Biochemist: How does a small protein grip β-strands where greasy side chains lie among charged ones, and backbone groups need hydrogen-bond partners once water leaves? That is the problem posed by GrlR, a negative regulator of type III secretion from Silvimonas terrae.

The target sequence is: MKFTSNVHDWGEGIVVIKNGFLNGADSGYVYRGKVTAAHNEINMIAEIVQWNGAVSSVFGTVGAFKLALNGKLESRKKFEVKGTVMGMDSLKISIVGTYLSTVE

The starting binder is: LFDDESMVIFFIFYGPDGKNPYDKLSDKQYRELVVENARRILKAWKSKGNFDKMLKVMRKEFGDDTVEELEESMKAMMKVMEKIIKEEEEEQ

Co-folded model of the target and the binder:
């Protein structure tokens, strides 16, 4: 999470998924979106908004953007989705998620 | 599919080369990575004024009607991060 906007950048974040919504953040961005899952397919649309002006996105974008992602469950605890920045189909992203815990 | 109503998920995102830079880590190494990132994220969120700044952005961009849910989600993520850090320290 400590660097972005270099060639082949990556980063890490955390989300809560509840009732078909996702809410999350990292050290530079906050996120909110929707998640649907059926027959081991996952679809997500998320709005990503910068809260820390010192942190750039991996795409070089600043401010706010939206992601459209789809993919499959690999197991009960691990999934992968891929997609693009909406409106900029050349900006591709891959995400691998790992379940940590529930919140009861 | 997602049977629980509230799930906390750590994720890695990466750009157009399509490769997860941590794909070859053992389960133990991956858990250590998760804990290290949890420490970094918590430090950033707890720094002076940052949590309030994050909530202000959420309110402005996602709407006043979502802020209670968003704040609950942030606190839940912090609780889980604190829990996994504590568990890792107790194992070592």
């Amino acid at each position: 999470m400590k660097f972005t906007s270099n060639v082949h950048d990556w980063g890490e974040g955390i989300v809560v998924i509840k009732n078909g919504f996702l809410n999350g953040a990292d050290s530079g961005y906050v996120y909110r979106g929707k998640v649907t899952a059926a027959h081991n397919e996952i679809n997500m649309i998320a709005e990503i908004v910068q809260w820390n002006g010192a942190v750039s996105s991996v795409f070089g974008t600043v401010g706010a953007f939206k992601l459209a992602l789809n993919g499959k469950l690999e197991s009960r605890k691990k999934f992968e989705v891929k997609g693009t920045v909406m409106g900029m189909d050349s900006l591709k992203i891959s995400i691998v998620g790992t379940y940590l815990s529930t919140v009861e | 599919l997602f049977d629980d109503e509230s799930m906390v998920i750590f994720f890695i995102f990466y750009g157009p080369d399509g490769k997860n830079p941590y794909d070859k880590l053992s389960d133990k190494q991956y858990r250590e990575l998760v804990v290290e990132n949890a420490r970094r994220i918590l430090k950033a969120w707890k720094s002076k004024g940052n949590f309030d700044k994050m909530l202000k952005v959420m309110r402005k961009e996602f709407g006043d009607d979502t802020v209670e849910e968003l704040e609950e989600s942030m606190k839940a993520m912090m609780k889980v991060m604190e829990k996994i850090i504590k568990e890792e320290e107790e194992e070592q």

Structural biologist: This binder pairs its single strand with the target's strands and lays three helices alongside. All structures and binding outcomes here are predictions from modelled complexes, not measurements. Each step changes the baseline, the best binder so far.

Biochemist: What follows from S to I at position 6, W to R at 45, V to Y at 57 and E to I at 69?

Structural biologist: The modelled interface deteriorates sharply. Loop residue I6 keeps serine's contacts, but in the helices R45 abandons target I14, A25 and D26, Y57 loses target V49, and I69 cannot form glutamate's salt bridge with target R32. These helical losses probably add up.

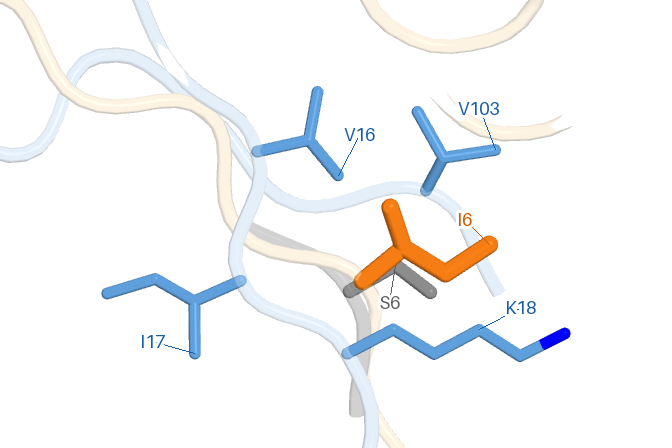
S to I at position 6 near target K18 and V103, with the old side chain gray, the new one orange and target residues blue. Dashes in these pictures mark polar contacts in a single prediction; the description keeps to bonds found in a majority of the models.

Biochemist: And F to Y at position 11, F to L at 13 and A to P at 44?

Structural biologist: The modelled interface deteriorates. On the strand, Y11 adds a hydrogen bond to target Y31, while L13 trades target E12 and V58 for W10 and I95. P44 still touches target S27, though proline may strain its helix.

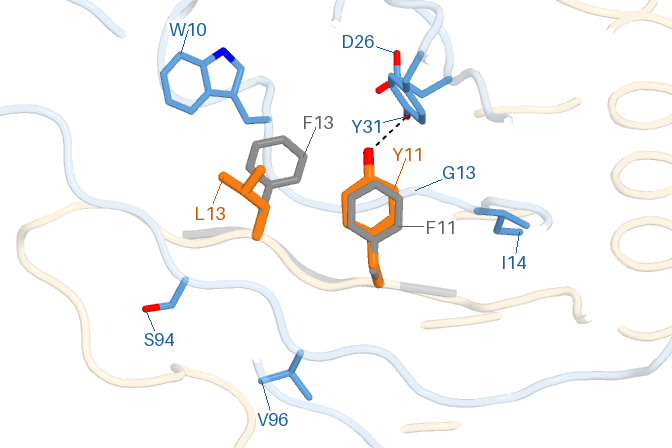
F to Y at position 11 and F to L at 13, with target W10, G13 and Y31.

Biochemist: What about Y to E at position 14, N to Y at 20, N to S at 37 and M to R at 54?

Structural biologist: Together they make the modelled interface deteriorate. Strand residue E14 keeps its backbone bond to target S94 but loses the ring's packing, and the shorter helical S37 scarcely reaches target E12. Loop residue Y20 gains target W10. R54 brings charge against target V30 and W51, which probably suit methionine better.

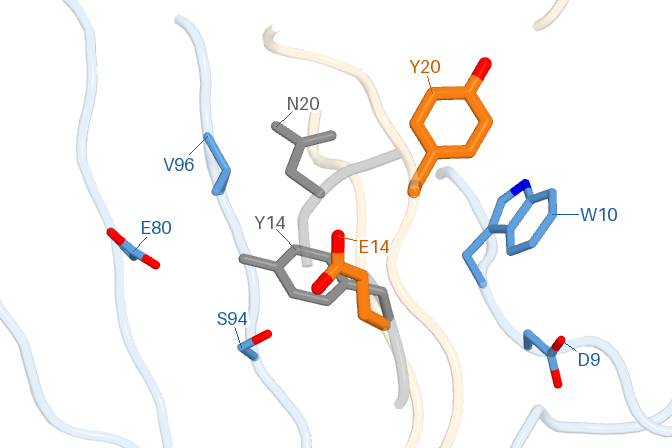
Y to E at position 14 and N to Y at 20, with target W10 and S94.

Biochemist: Suppose we take F to Q at position 13, Y to V at 22 and V to L at 34.

Structural biologist: The modelled interface holds about level. Q13 retains the backbone bond to target G11, and helical L34 still meets target L100. Loop residue V22 gives up hydrogen bonds to target W10 and E12, so those seem dispensable. The baseline stays.

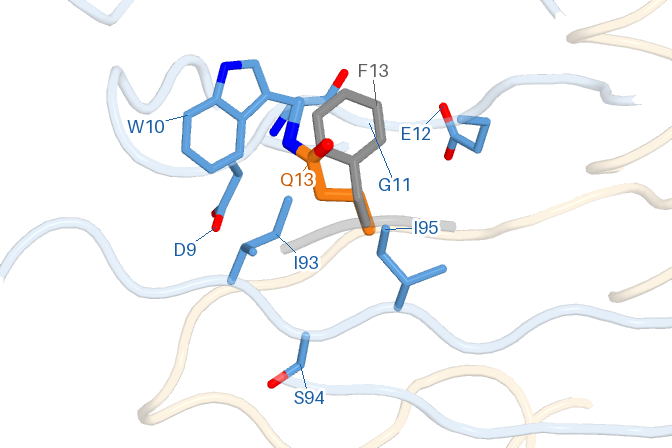
F to Q at position 13, with target W10, G11 and I93.

Biochemist: How about F to Y at position 11, I to V at 12 and W to F at 45?

Structural biologist: There is little difference in the modelled interface. Y11 again bonds to target Y31, and V12 keeps the backbone pairing with target V96. F45 loses target I14 and D26 but still covers A25, so a smaller ring appears tolerable.

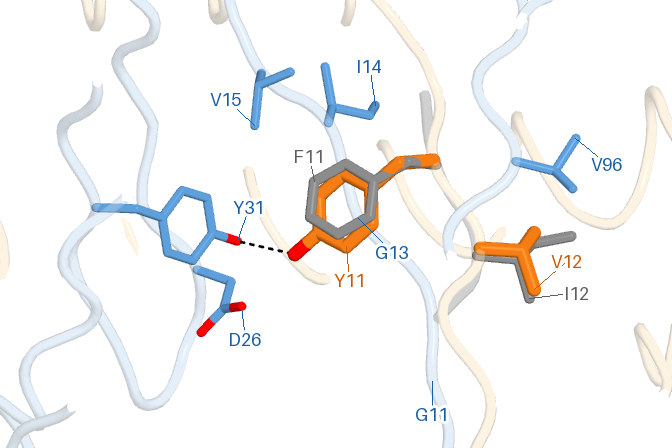
F to Y at position 11 and I to V at 12, with target Y31 and V96.

Biochemist: And L to F at position 1, E to D at 61, F to M at 62 and L to I at 70?

Structural biologist: A large deterioration of the modelled interface follows. Terminal F1 loses target L73, while helical D61 and I70 keep their packing partners. At the second helix's end, M62 loses target V30 and Y31, suggesting that a flexible chain covers this patch less well than a ring.

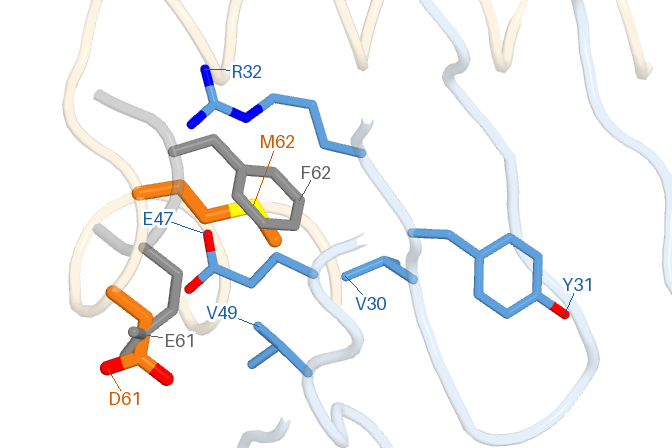
F to M at position 62 and E to D at 61, with target V30, Y31 and V49.

Biochemist: What comes of F to L at position 11, I to L at 12 and F to Q at 13?

Structural biologist: The modelled interface improves, and this becomes the baseline. All three keep their backbone bonds. L11 packs against target G13, V15 and I95, giving up I14 and Y31, and Q13 loses target E12 and V58. Binder Y14 gains target K82 and V96. Smaller side chains may let the strand settle, but no change is isolated.

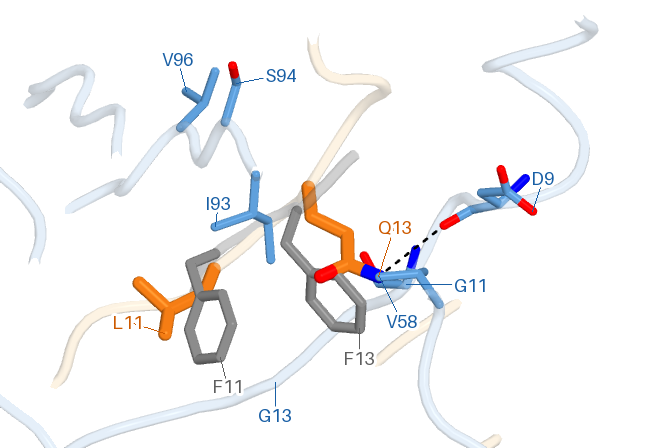
F to L at position 11 and F to Q at 13, with target G11, G13 and I93.

Biochemist: From there, K to N at position 19, F to W at 62 and V to T at 80?

Structural biologist: The modelled interface is essentially unchanged, so none is kept. W62 preserves phenylalanine's packing and adds a hydrogen bond to target E47. Helical T80 swaps packing on target S101 for a hydrogen bond, and loop position 19 stays clear of the target.

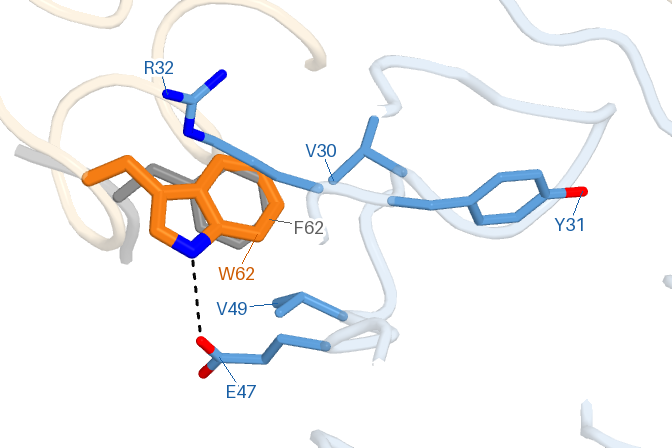
F to W at position 62, with target V30, R32 and E47.

Biochemist: What of E to Y at position 5, Y to R at 22 and V to A at 34?

Structural biologist: The modelled interface neither improves nor deteriorates appreciably, although the pose shifts. Y5 leaves target T102, R22 moves from target V96 to W10, and A34 has no stable partner. These peripheral positions seem permissive.

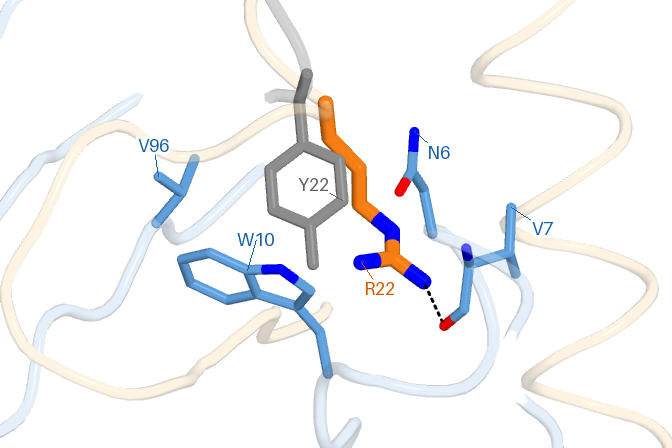
Y to R at position 22, with target W10 and V96.

Biochemist: Consider L to Y at position 11, Q to R at 13, D to Q at 17 and A to K at 44.

Structural biologist: Here the modelled interface deteriorates. Y11 and R13 lose the backbone bonds to target G13 and G11, while loop residue Q17 touches nothing steadily and K44 adds target W51. Disrupted strand pairing is the likely cost. Tyrosine fitted position 11 earlier, so context seems to matter.

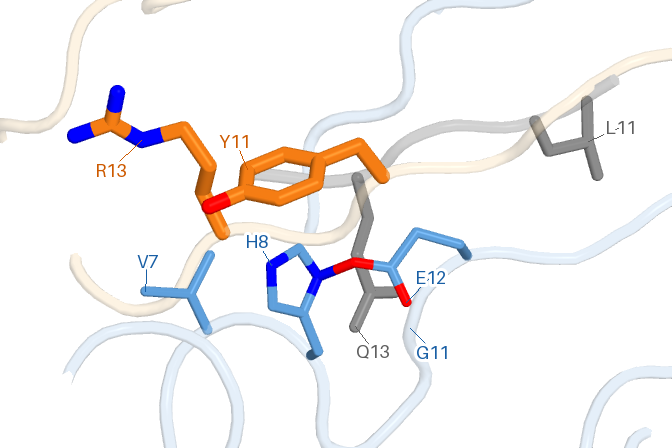
L to Y at position 11 and Q to R at 13 near target G11 and E12, with the old binder laid onto the new pose.

Biochemist: And E to W at position 5, M to L at 7 and F to L at 62?

Structural biologist: That set makes the modelled interface deteriorate. Loop residues W5 and L7 keep their predecessors' contacts, but L62 retains only target R32, releasing V30, Y31, E47 and V49. Binder E69 also loses its salt bridge. Again, the missing ring is suspect.

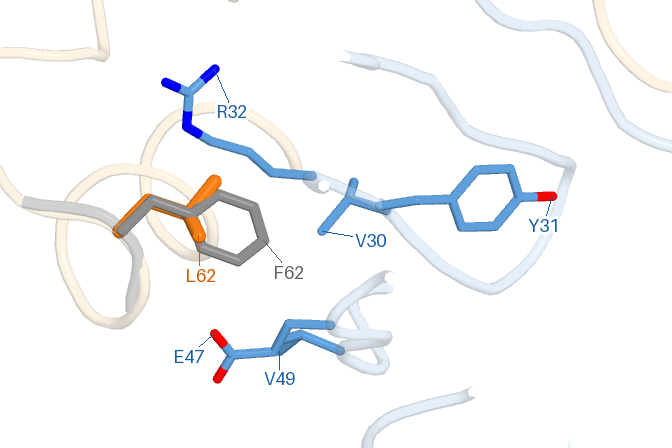
F to L at position 62, with target V30, R32 and V49.

Biochemist: What happens with L to M at position 1, F to E at 10 and K to R at 53?

Structural biologist: The modelled interface stays much the same. Strand residue E10 loses target E12 and I14 but keeps its backbone bond to T98. M1 gains packing around target L73 and F79, perhaps compensating, and helical R53 still lies against target W51.

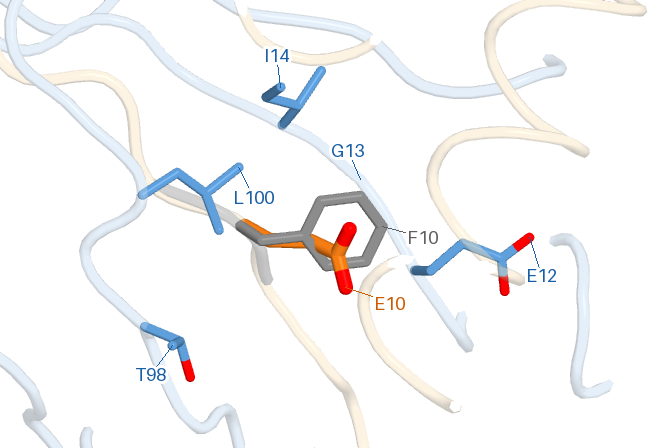
F to E at position 10, with target I14, T98 and L100.

Biochemist: How do I to W at position 9, Q to V at 13, N to I at 50 and F to R at 62 fare?

Structural biologist: The modelled interface deteriorates greatly. On the strand, W9 adds target K77, K78 and Y99, possibly by crowding, and V13 turns toward target F59 and I95. Helical I50 keeps target W51. R62 forms a salt bridge with target E47 but sacrifices the ring's packing and sits near target R32, where repulsion is plausible.

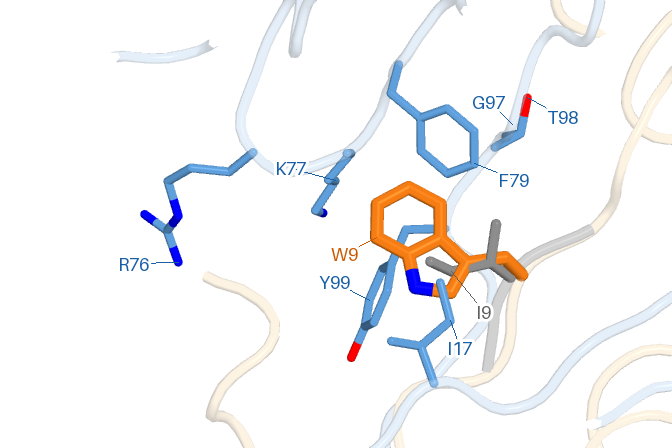
I to W at position 9, with target I17, F79 and Y99.

Biochemist: And L to N at position 11, L to Y at 12, P to V at 21 and T to D at 66?

Structural biologist: The result is deterioration of the modelled interface. The strand slips: N11 now pairs with target V96, and Y12 with target G11. Losing leucine's packing on target V15 and I95 may outweigh helical D66's new salt bridge to target R32. Loop position 21 remains unengaged.

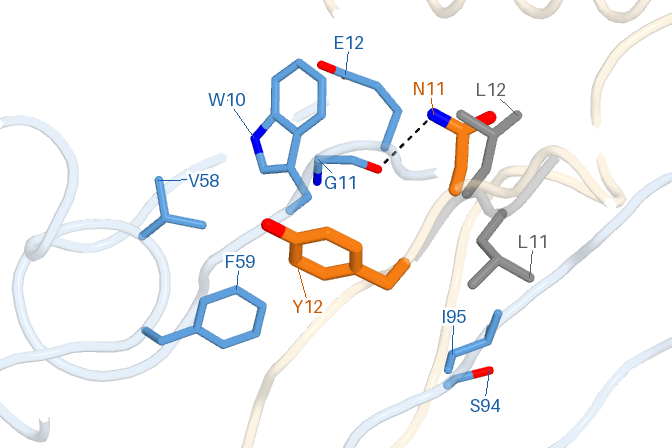
L to Y at position 12 and L to N at 11, with target W10, G11 and I95.

Biochemist: What about V to E at position 8, F to L at 10, Y to W at 14 and N to F at 37?

Structural biologist: Overall the modelled interface holds steady, and the baseline stands. The strand slides the other way, so E8 pairs with target I17, L10 with V15 and W14 with G11, each taking its preceding neighbour's role. F37 stays on target E12. The target apparently accepts more than one alignment.

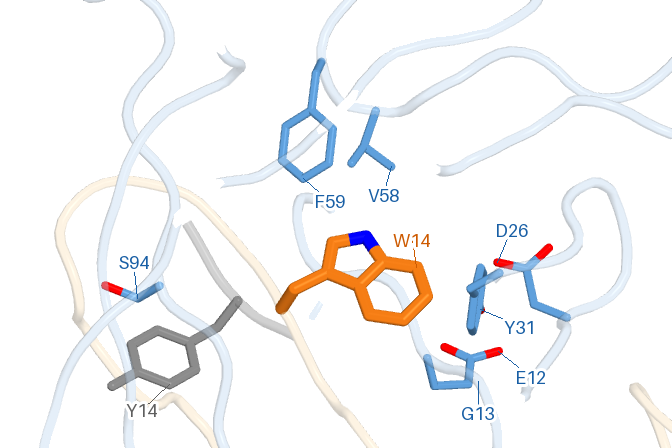
Y to W at position 14 near target E12, G13 and F59, with the old binder laid onto the new pose.

Biochemist: Take L to I at position 12, D to T at 17 and M to F at 77.

Structural biologist: The modelled interface deteriorates markedly. I12 still pairs with target V96, and T17 has no steady contact. In the third helix, F77 keeps target I14, V16 and G24 but loses V15. A rigid ring may fit there less well than methionine, though the contacts hardly explain so large an effect.

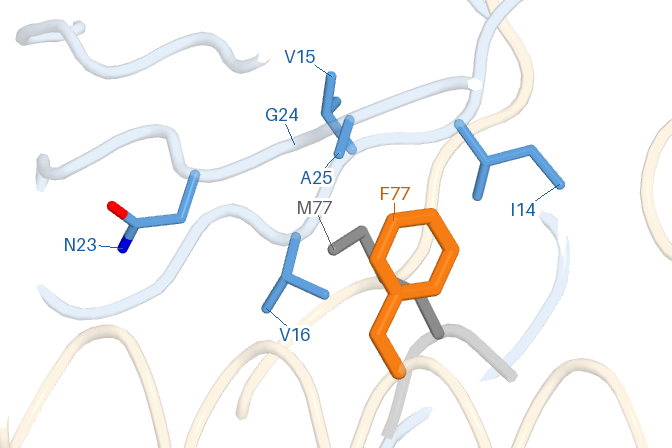
M to F at position 77, with target I14, V16 and G24.

Biochemist: And S to G at position 6, M to G at 7, K to N at 19 and F to W at 62?

Structural biologist: With these the modelled interface improves, giving a new baseline. G7 takes over binder S6's backbone bond to target V103, and V8 replaces M7 opposite target I17. The strand advances, placing binder L12 against target V15 and I95. W62 bonds to target E47, while N19 only grazes target W10. Those two changes brought no gain in an earlier combination, so glycine's flexibility may help, though it is never tested alone.

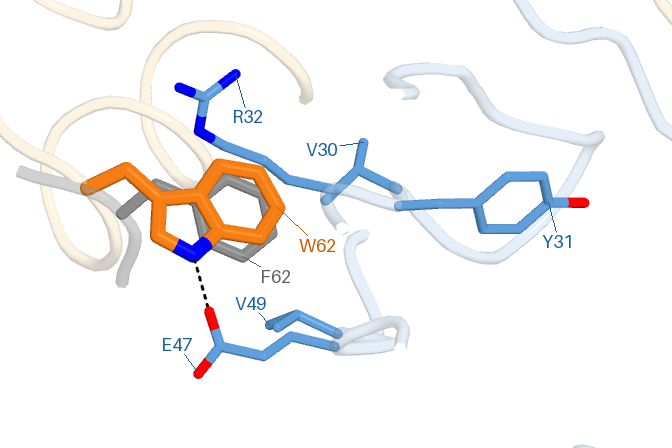
F to W at position 62, with target Y31, E47 and V49.

Biochemist: What follows from V to N at position 8, L to H at 12, G to H at 15 and E to W at 61?

Structural biologist: The modelled interface deteriorates despite added contacts: N8 bonds to target T102, H15 packs against target S94, and W61 reaches target E47 and A64. H12 keeps its backbone bond but loses target V15, and its polar ring may suit that greasy spot poorly.

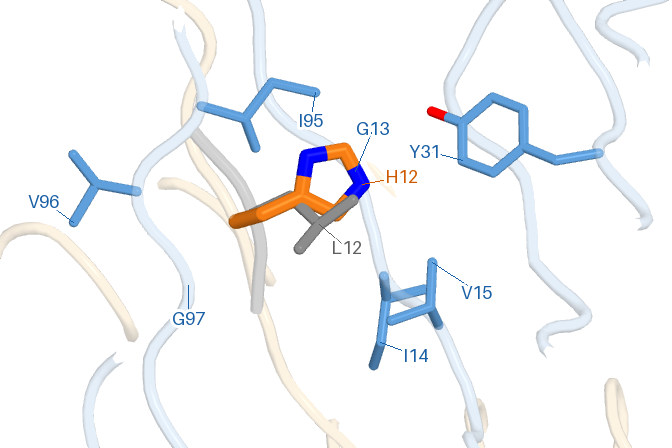
L to H at position 12, with target G13, V15 and I95.

Biochemist: And E to F at position 5, L to Y at 12, D to R at 17 and M to K at 81?

Structural biologist: The modelled interface deteriorates severely and the pose shifts. F5 displaces binder F2 from target V35, A37 and I42, while Y12 leaves target V15 and I95 to pair with V96. R17 is unengaged, and helical K81 loses methionine's contact with target I14. Realignment and lost hydrophobic packing probably both contribute.

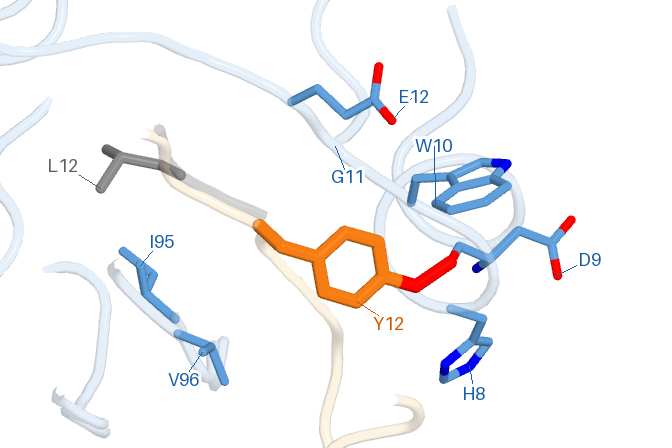
L to Y at position 12, with target W10, I95 and V96.

Biochemist: Which design is best overall?

Structural biologist: The one carrying G6, G7, L11, L12, Q13, N19 and W62. Its modelled interface improves on the start and is confidently predicted.

Its sequence is: LFDDEGGVIFLLQYGPDGNNPYDKLSDKQYRELVVENARRILKAWKSKGNFDKMLKVMRKEWGDDTVEELEESMKAMMKVMEKIIKEEEEEQ

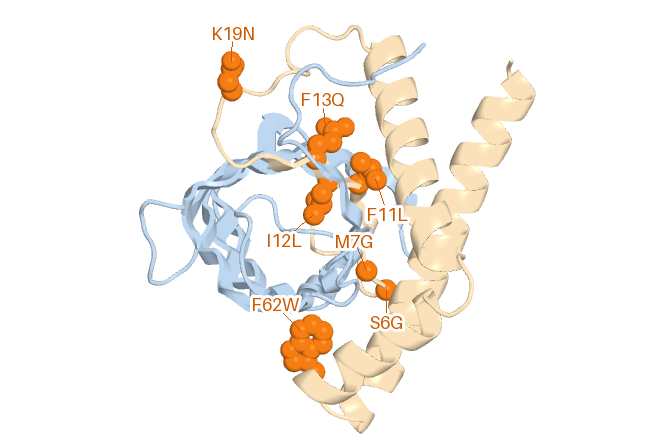
The final complex, with the target pale blue, the binder pale orange and side chains that differ from the start as orange spheres.

Biochemist: So what does this target want?

Structural biologist: The predictions favor a strand, binder positions 8 to 15, whose backbone pairs with the target on both sides, preceded by a flexible loop. In this alignment they favor hydrophobic residues at binder positions 9, 10 and 12, notably leucine against target V15 and I95, and tyrosine at 14 near target G11 and D26. Binder F2 covers the greasy patch around target I42.

On the helices, they favor an aromatic ring at binder position 62 across target V30, Y31 and V49, another at 45 over target A25, and methionines at 77 and 81 against target I14. They disfavor replacing those residues with charged ones, removing the ring at 62, or putting polar side chains against target V15. Because changes come in groups, these preferences are inferences, but extra contacts alone do not ensure a better modelled interface.